The target is a Big-1 domain-containing protein from a Planctomycetales bacterium, and the sequence shown may be just one domain of it. The binding site spans several strands and the loops around them.

Target: MSRFLSTSLIVAISLLVGCSSTPDGQRPVAKTEVTVNYKGKPVEGATITFVASDDKHPAFGITDANGKAWITTYTPGDGAIVTAHMVSITKMQLDPKGNREVKDQEDPEYDPTAPPNMAPPKNMLPNKYQLVTTSGLKAEIKQIDKNEVTFDLDD

Starting binder: EEELTEEEEEFFELNKGAMRSIGISDEEFRELILDEADLFYVLEEAIKKKEEKAKKNPDFAAEYSILLQMRSMYAEMVIRRRRREQ

This 86-residue minibinder meets the site through its third and fourth helices. All structures here are computed, and the effect of each swap is inferred from prediction, not measured. Every swap is in the binder, and each variant is made from and compared with the reference, the best design so far.

## Leucine at 40

What does p.Phe40Leu do in helix 3? Computed binding goes down. Phe40 rests against the target's Thr49, Val51, Pro58 and Phe60, whereas leucine reaches only Thr49 and Pro58. The binder shifts, and its Arg82 loses hydrogen bonds to the target. Leucine probably covers this largely nonpolar patch less well than a flat ring.

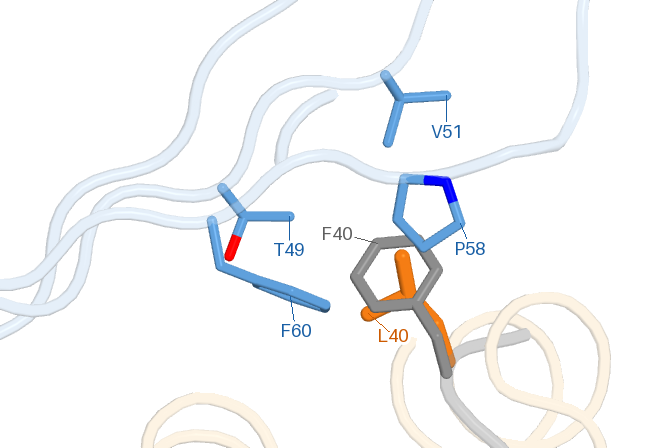
The p.Phe40Leu swap, old side chain in gray and new in orange, with target Thr49, Val51, Pro58 and Phe60 in blue. Throughout, dashed lines are the polar contacts of just the one model drawn; the discussion ignores those that don't recur across predictions.

## Valine at 48

Does p.Lys48Val, also in helix 3, matter? Predicted affinity holds about steady, and the reference stays. Either side chain only grazes target Leu131, which suggests that this position contributes little.

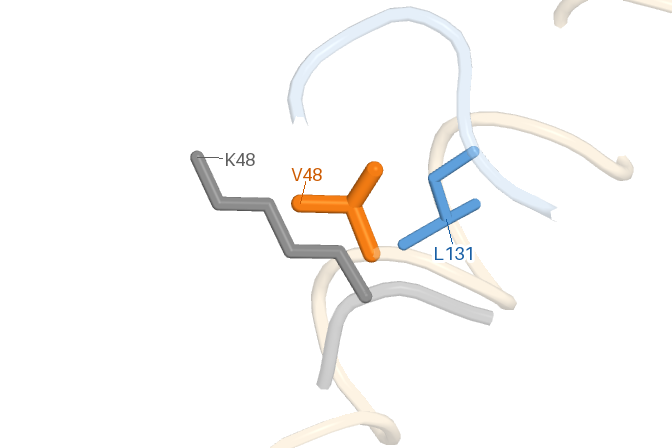
The p.Lys48Val swap beside target Leu131.

## Positions 48 and 68

How does p.Lys48Glu fare with p.Leu68Thr in helix 4? The variant ranks worse. Glu48 remains marginal, while Thr68 keeps leucine's contacts with target Met92 and Gln130 and adds a hydrogen bond to the latter. However, the binder moves, and its Ser72 loses a hydrogen bond to target Thr47. Less nonpolar bulk at 68 may be the cost, but neither swap is tested alone.

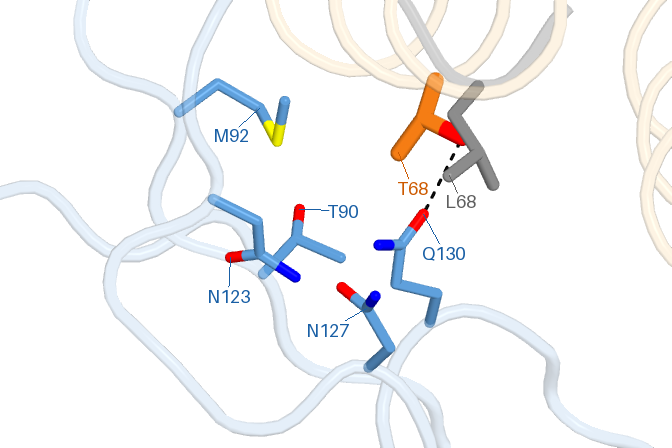
The p.Leu68Thr swap with target Thr90, Met92 and Gln130.

## Positions 40 and 72

What follows from p.Phe40Tyr plus p.Ser72Gln in helix 4? Predicted binding is far weaker, and the binder cannot be placed reliably. In the reference, Ser72 hydrogen-bonds to target Thr47 and Thr90 and touches Met92. Glutamine may crowd that spot, or tyrosine's hydroxyl may not suit the patch under residue 40.

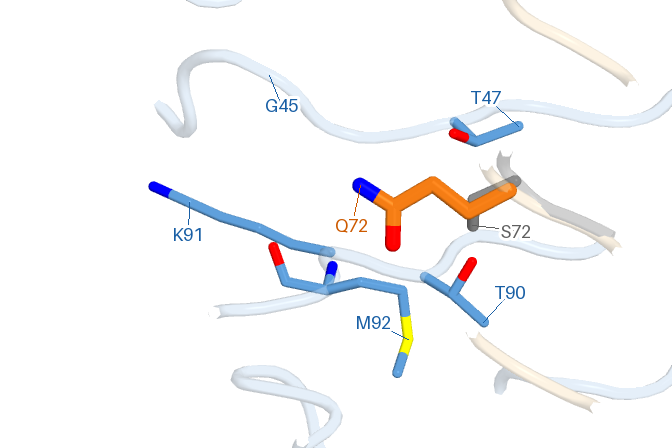
The p.Ser72Gln swap, overlaid on the earlier pose, near target Thr47, Thr90 and Met92.

## Tryptophan at 40

How does a larger ring, p.Phe40Trp, perform? Computed binding goes down sharply. With no dependable pose to inspect, a plausible reading is that tryptophan is too bulky for the space by target Val51 and Phe60.

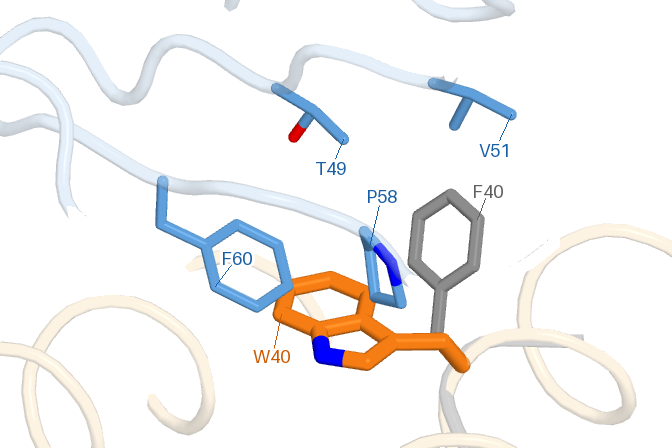
The p.Phe40Trp swap, overlaid on the earlier pose, with target Thr49, Val51, Pro58 and Phe60.

## Lysine at 40

And a charged side chain, p.Phe40Lys? Predicted affinity falls steeply, again leaving the placement uncertain. Burying a charge against a nonpolar patch is generally costly. Taken together, the swaps at 40 suggest that both shape and hydrophobicity count.

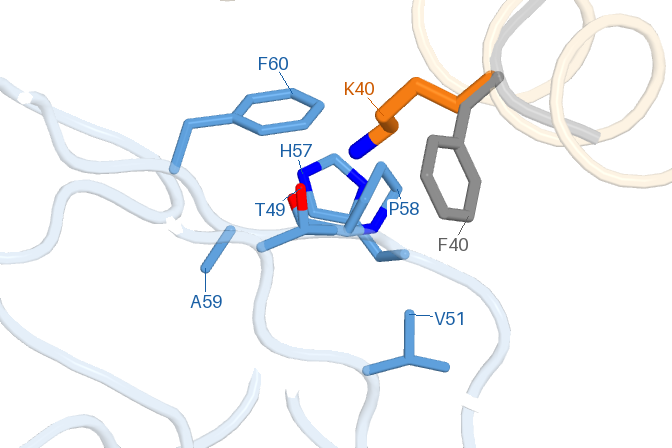
The p.Phe40Lys swap, overlaid on the earlier pose, near target Thr49, Val51, Pro58 and Phe60.

## Tyrosine at 69

What comes of p.Gln69Tyr in helix 4? Predicted affinity rises, and this variant becomes the reference. Tyrosine keeps glutamine's contacts with target Met92 and Pro121 and extends to Leu94. Its ring likely suits these nonpolar neighbors better than an amide, even though binder Tyr64, Ile66 and Ser72 each give up an interaction.

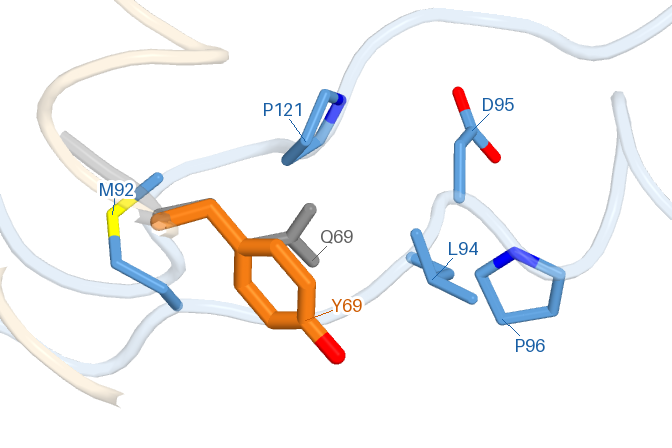
The p.Gln69Tyr swap with target Met92, Leu94 and Pro121.

## Arginine at 59

How does the charge reversal p.Asp59Arg in helix 4 turn out? It ranks better and joins Tyr69 in the reference. Neither residue at 59 touches the target consistently, so any effect is presumably indirect. Elsewhere, binder Tyr64 regains its hydrogen bond to target Gln130, and binder Ile66 again meets target Pro121.

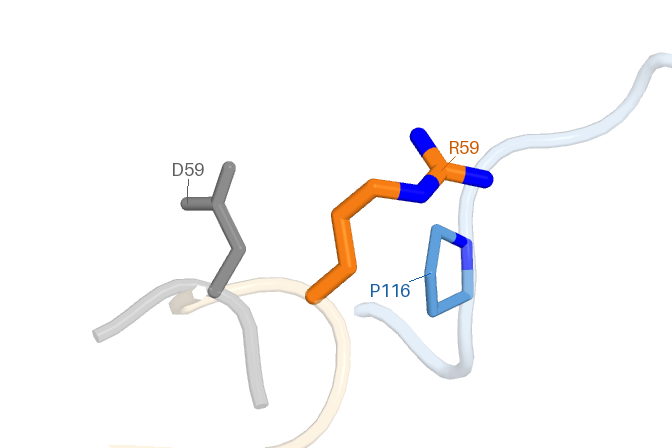
The p.Asp59Arg swap with target Pro116.

## Positions 37 and 79

What happens with p.Ala37Gly in helix 3 and p.Ile79His in helix 4? The variant is expected to be a much weaker binder, and no clear pose emerges. Ala37 only brushes target Lys56, while Ile79 lies against target Phe60, Gly61 and Ile62. Glycine could loosen the helix and histidine could spoil nonpolar packing, but this pair cannot separate the two.

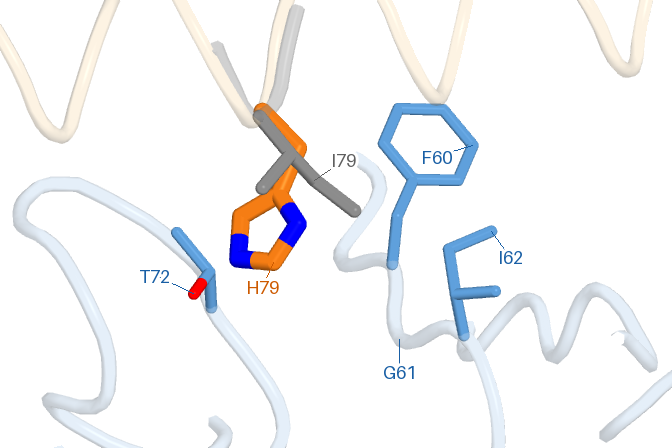
The p.Ile79His swap, overlaid on the earlier pose, with target Phe60, Gly61 and Ile62.

## Proline at 36

What is the effect of p.Glu36Pro in helix 3? Predicted binding is weaker. Glutamate has no lasting contact, and proline merely skims target His57 and Pro58. Binder Tyr41 loses its hold on target Lys56, and binder Ile66 leaves target Pro121. Proline's rigid backbone may disturb how the helix sits.

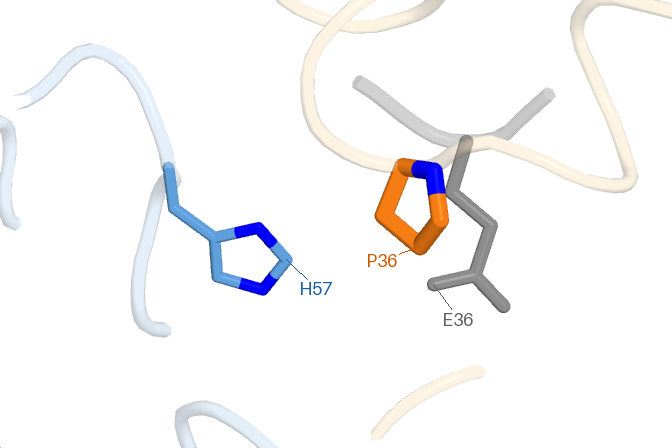
The p.Glu36Pro swap beside target His57.

## Positions 18 and 63

How do p.Ala18Val in helix 1 and p.Glu63Gln in helix 4 fare together? They rank far worse. Residue 18 loses a faint contact with target Val102, and residue 63 gains one with target Glu109. The binder shifts, dropping hydrogen bonds to target Lys56 and Gln130. Such peripheral contacts do not explain so large a change.

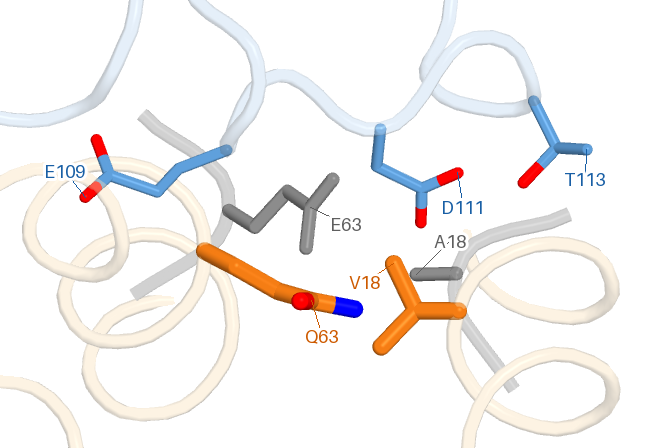
The p.Ala18Val and p.Glu63Gln variant with target Glu109, Asp111 and Thr113.

## Threonine at 76

What about p.Glu76Thr in helix 4? Computed binding goes down. Both side chains touch target Ile62, although binder Glu51 loses its hydrogen bond to target Gln130. The local contact offers no explanation, but threonine's branched side chain is generally less comfortable in a helix.

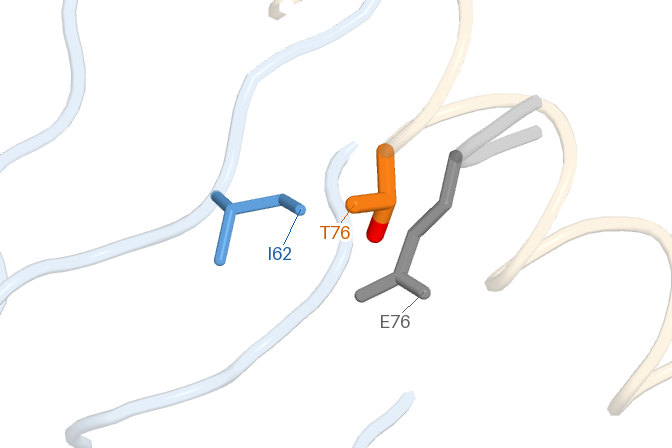
The p.Glu76Thr swap beside target Ile62.

## Tryptophan at 79

Where does p.Ile79Trp lead? Predicted affinity falls. Tryptophan still meets target Phe60 and Ile62 but loses Gly61. Glycine leaves the target's backbone exposed, and compact isoleucine probably settles against it more closely than a broad ring can.

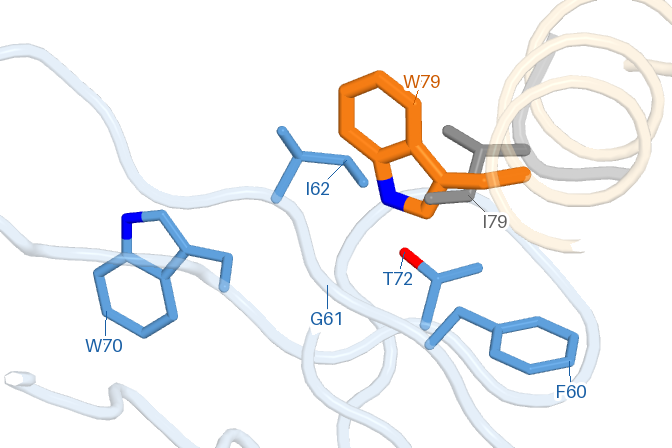
The p.Ile79Trp swap with target Phe60, Gly61 and Ile62.

## Threonine at 82

What does p.Arg82Thr change, late in helix 4? Computed binding is essentially unchanged, so the reference stays. Arginine hydrogen-bonds to target His57 and the Thr73 backbone and lies along Thr72, Tyr74 and Pro76. Threonine keeps none of this. Exposed hydrogen bonds compete with water, which may be why a well-connected residue proves dispensable.

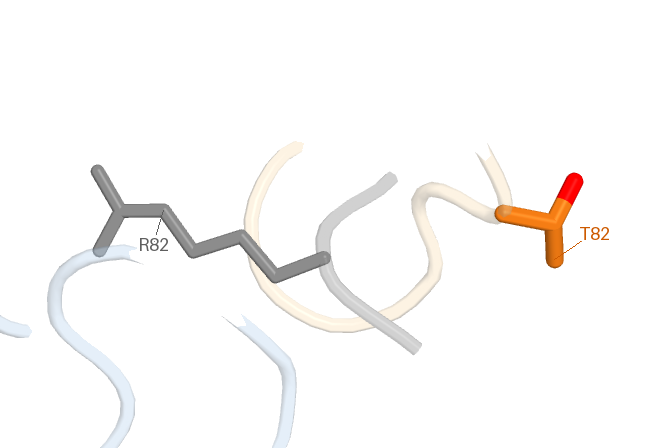
The p.Arg82Thr swap, with the old binder overlaid on the new pose and no target residue near enough to draw.

## Positions 78 and 82

How does p.Val78Phe in helix 4 combine with p.Arg82Lys? The variant is expected to be a stronger binder, and both swaps enter the reference. Valine touches only target Phe60, while phenylalanine also reaches His57, Pro58, Thr72 and Thr73. Lys82 stays against target Thr72, Tyr74 and Pro76 without arginine's hydrogen bonds. The ring may fill spare room, though this pair alone cannot assign credit.

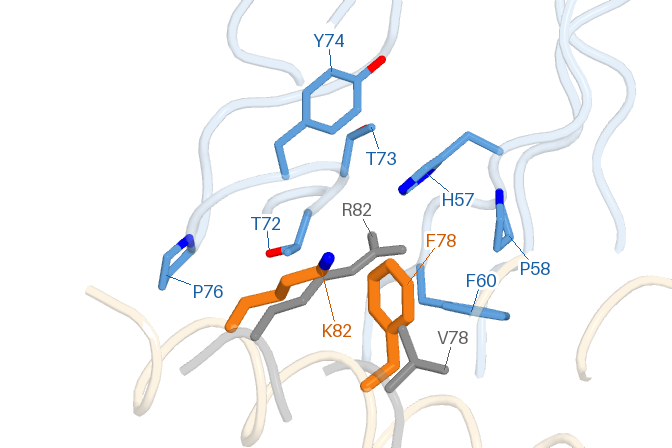
The p.Val78Phe and p.Arg82Lys swaps with target His57, Pro58, Phe60, Thr72, Thr73, Tyr74 and Pro76.

## Histidine at 79

What does p.Ile79His do by itself? Predicted binding is far weaker. Isoleucine's contacts with target Phe60 and Gly61 vanish, and histidine forms no stable replacements. Binder Tyr74 also parts from target Phe60, and binder Phe78 from target His57. A polar ring seems ill suited here, and it could account for the earlier result with p.Ala37Gly.

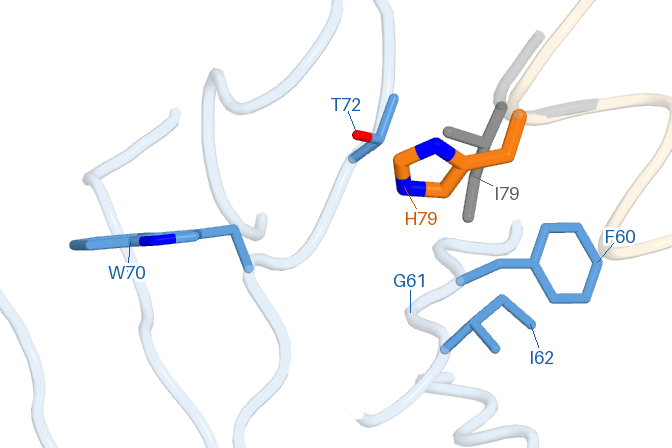
The p.Ile79His swap with target Phe60, Gly61 and Ile62.

## Valine at 78

What happens with p.Phe78Val, leaving Lys82 in place? The variant ranks worse. Residue 78 again touches only target Phe60. Binder Glu36 gains a hydrogen bond to target His57, and binder Asp38 a salt bridge to target Lys56, but these evidently do not compensate. This isolates Phe78 as a contributor, probably through its broader packing.

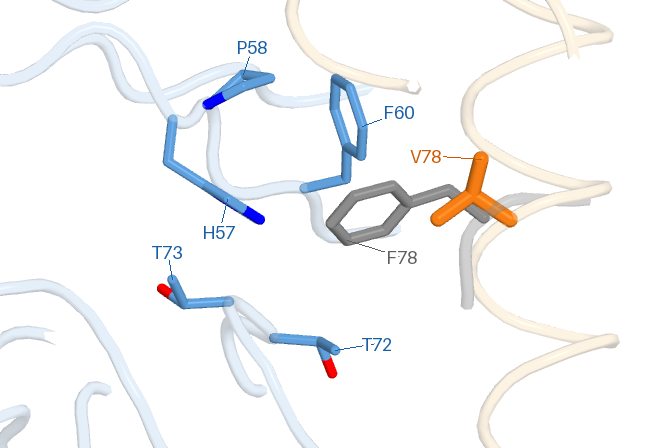
The p.Phe78Val swap with target His57, Pro58, Phe60, Thr72 and Thr73.

## The final design

The best design carries p.Gln69Tyr, p.Asp59Arg, p.Val78Phe and p.Arg82Lys. It ranks far better than the start, and its interface is predicted with confidence.

Final binder: EEELTEEEEEFFELNKGAMRSIGISDEEFRELILDEADLFYVLEEAIKKKEEKAKKNPRFAAEYSILLYMRSMYAEMFIRRKRREQ

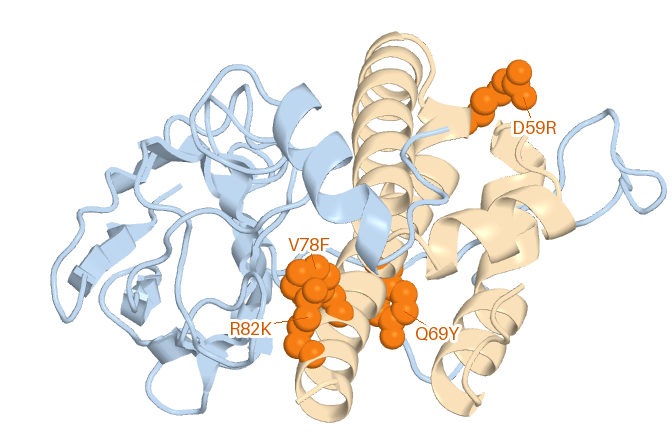
The final complex, target in pale blue and binder in pale orange, with side chains that differ from the start as orange spheres.

The predictions favor well-fitted nonpolar side chains around target Phe60: phenylalanine at binder positions 40 and 78, and isoleucine at 79. They also favor tyrosine at 69, against target Met92, Leu94 and Pro121, and arginine at 59, for reasons that remain unclear. Binder Tyr64, Ser65 and Arg71 supply modelled hydrogen bonds to target Gln130 or Pro121, though none is tested by a swap. Positions 48 and 82 appear more tolerant.

The predictions argue against leucine, tryptophan or lysine at 40, histidine or tryptophan at 79, valine at 78, proline at 36 and threonine at 76. Across these variants, close nonpolar fit is a better guide to predicted binding than added hydrogen bonds.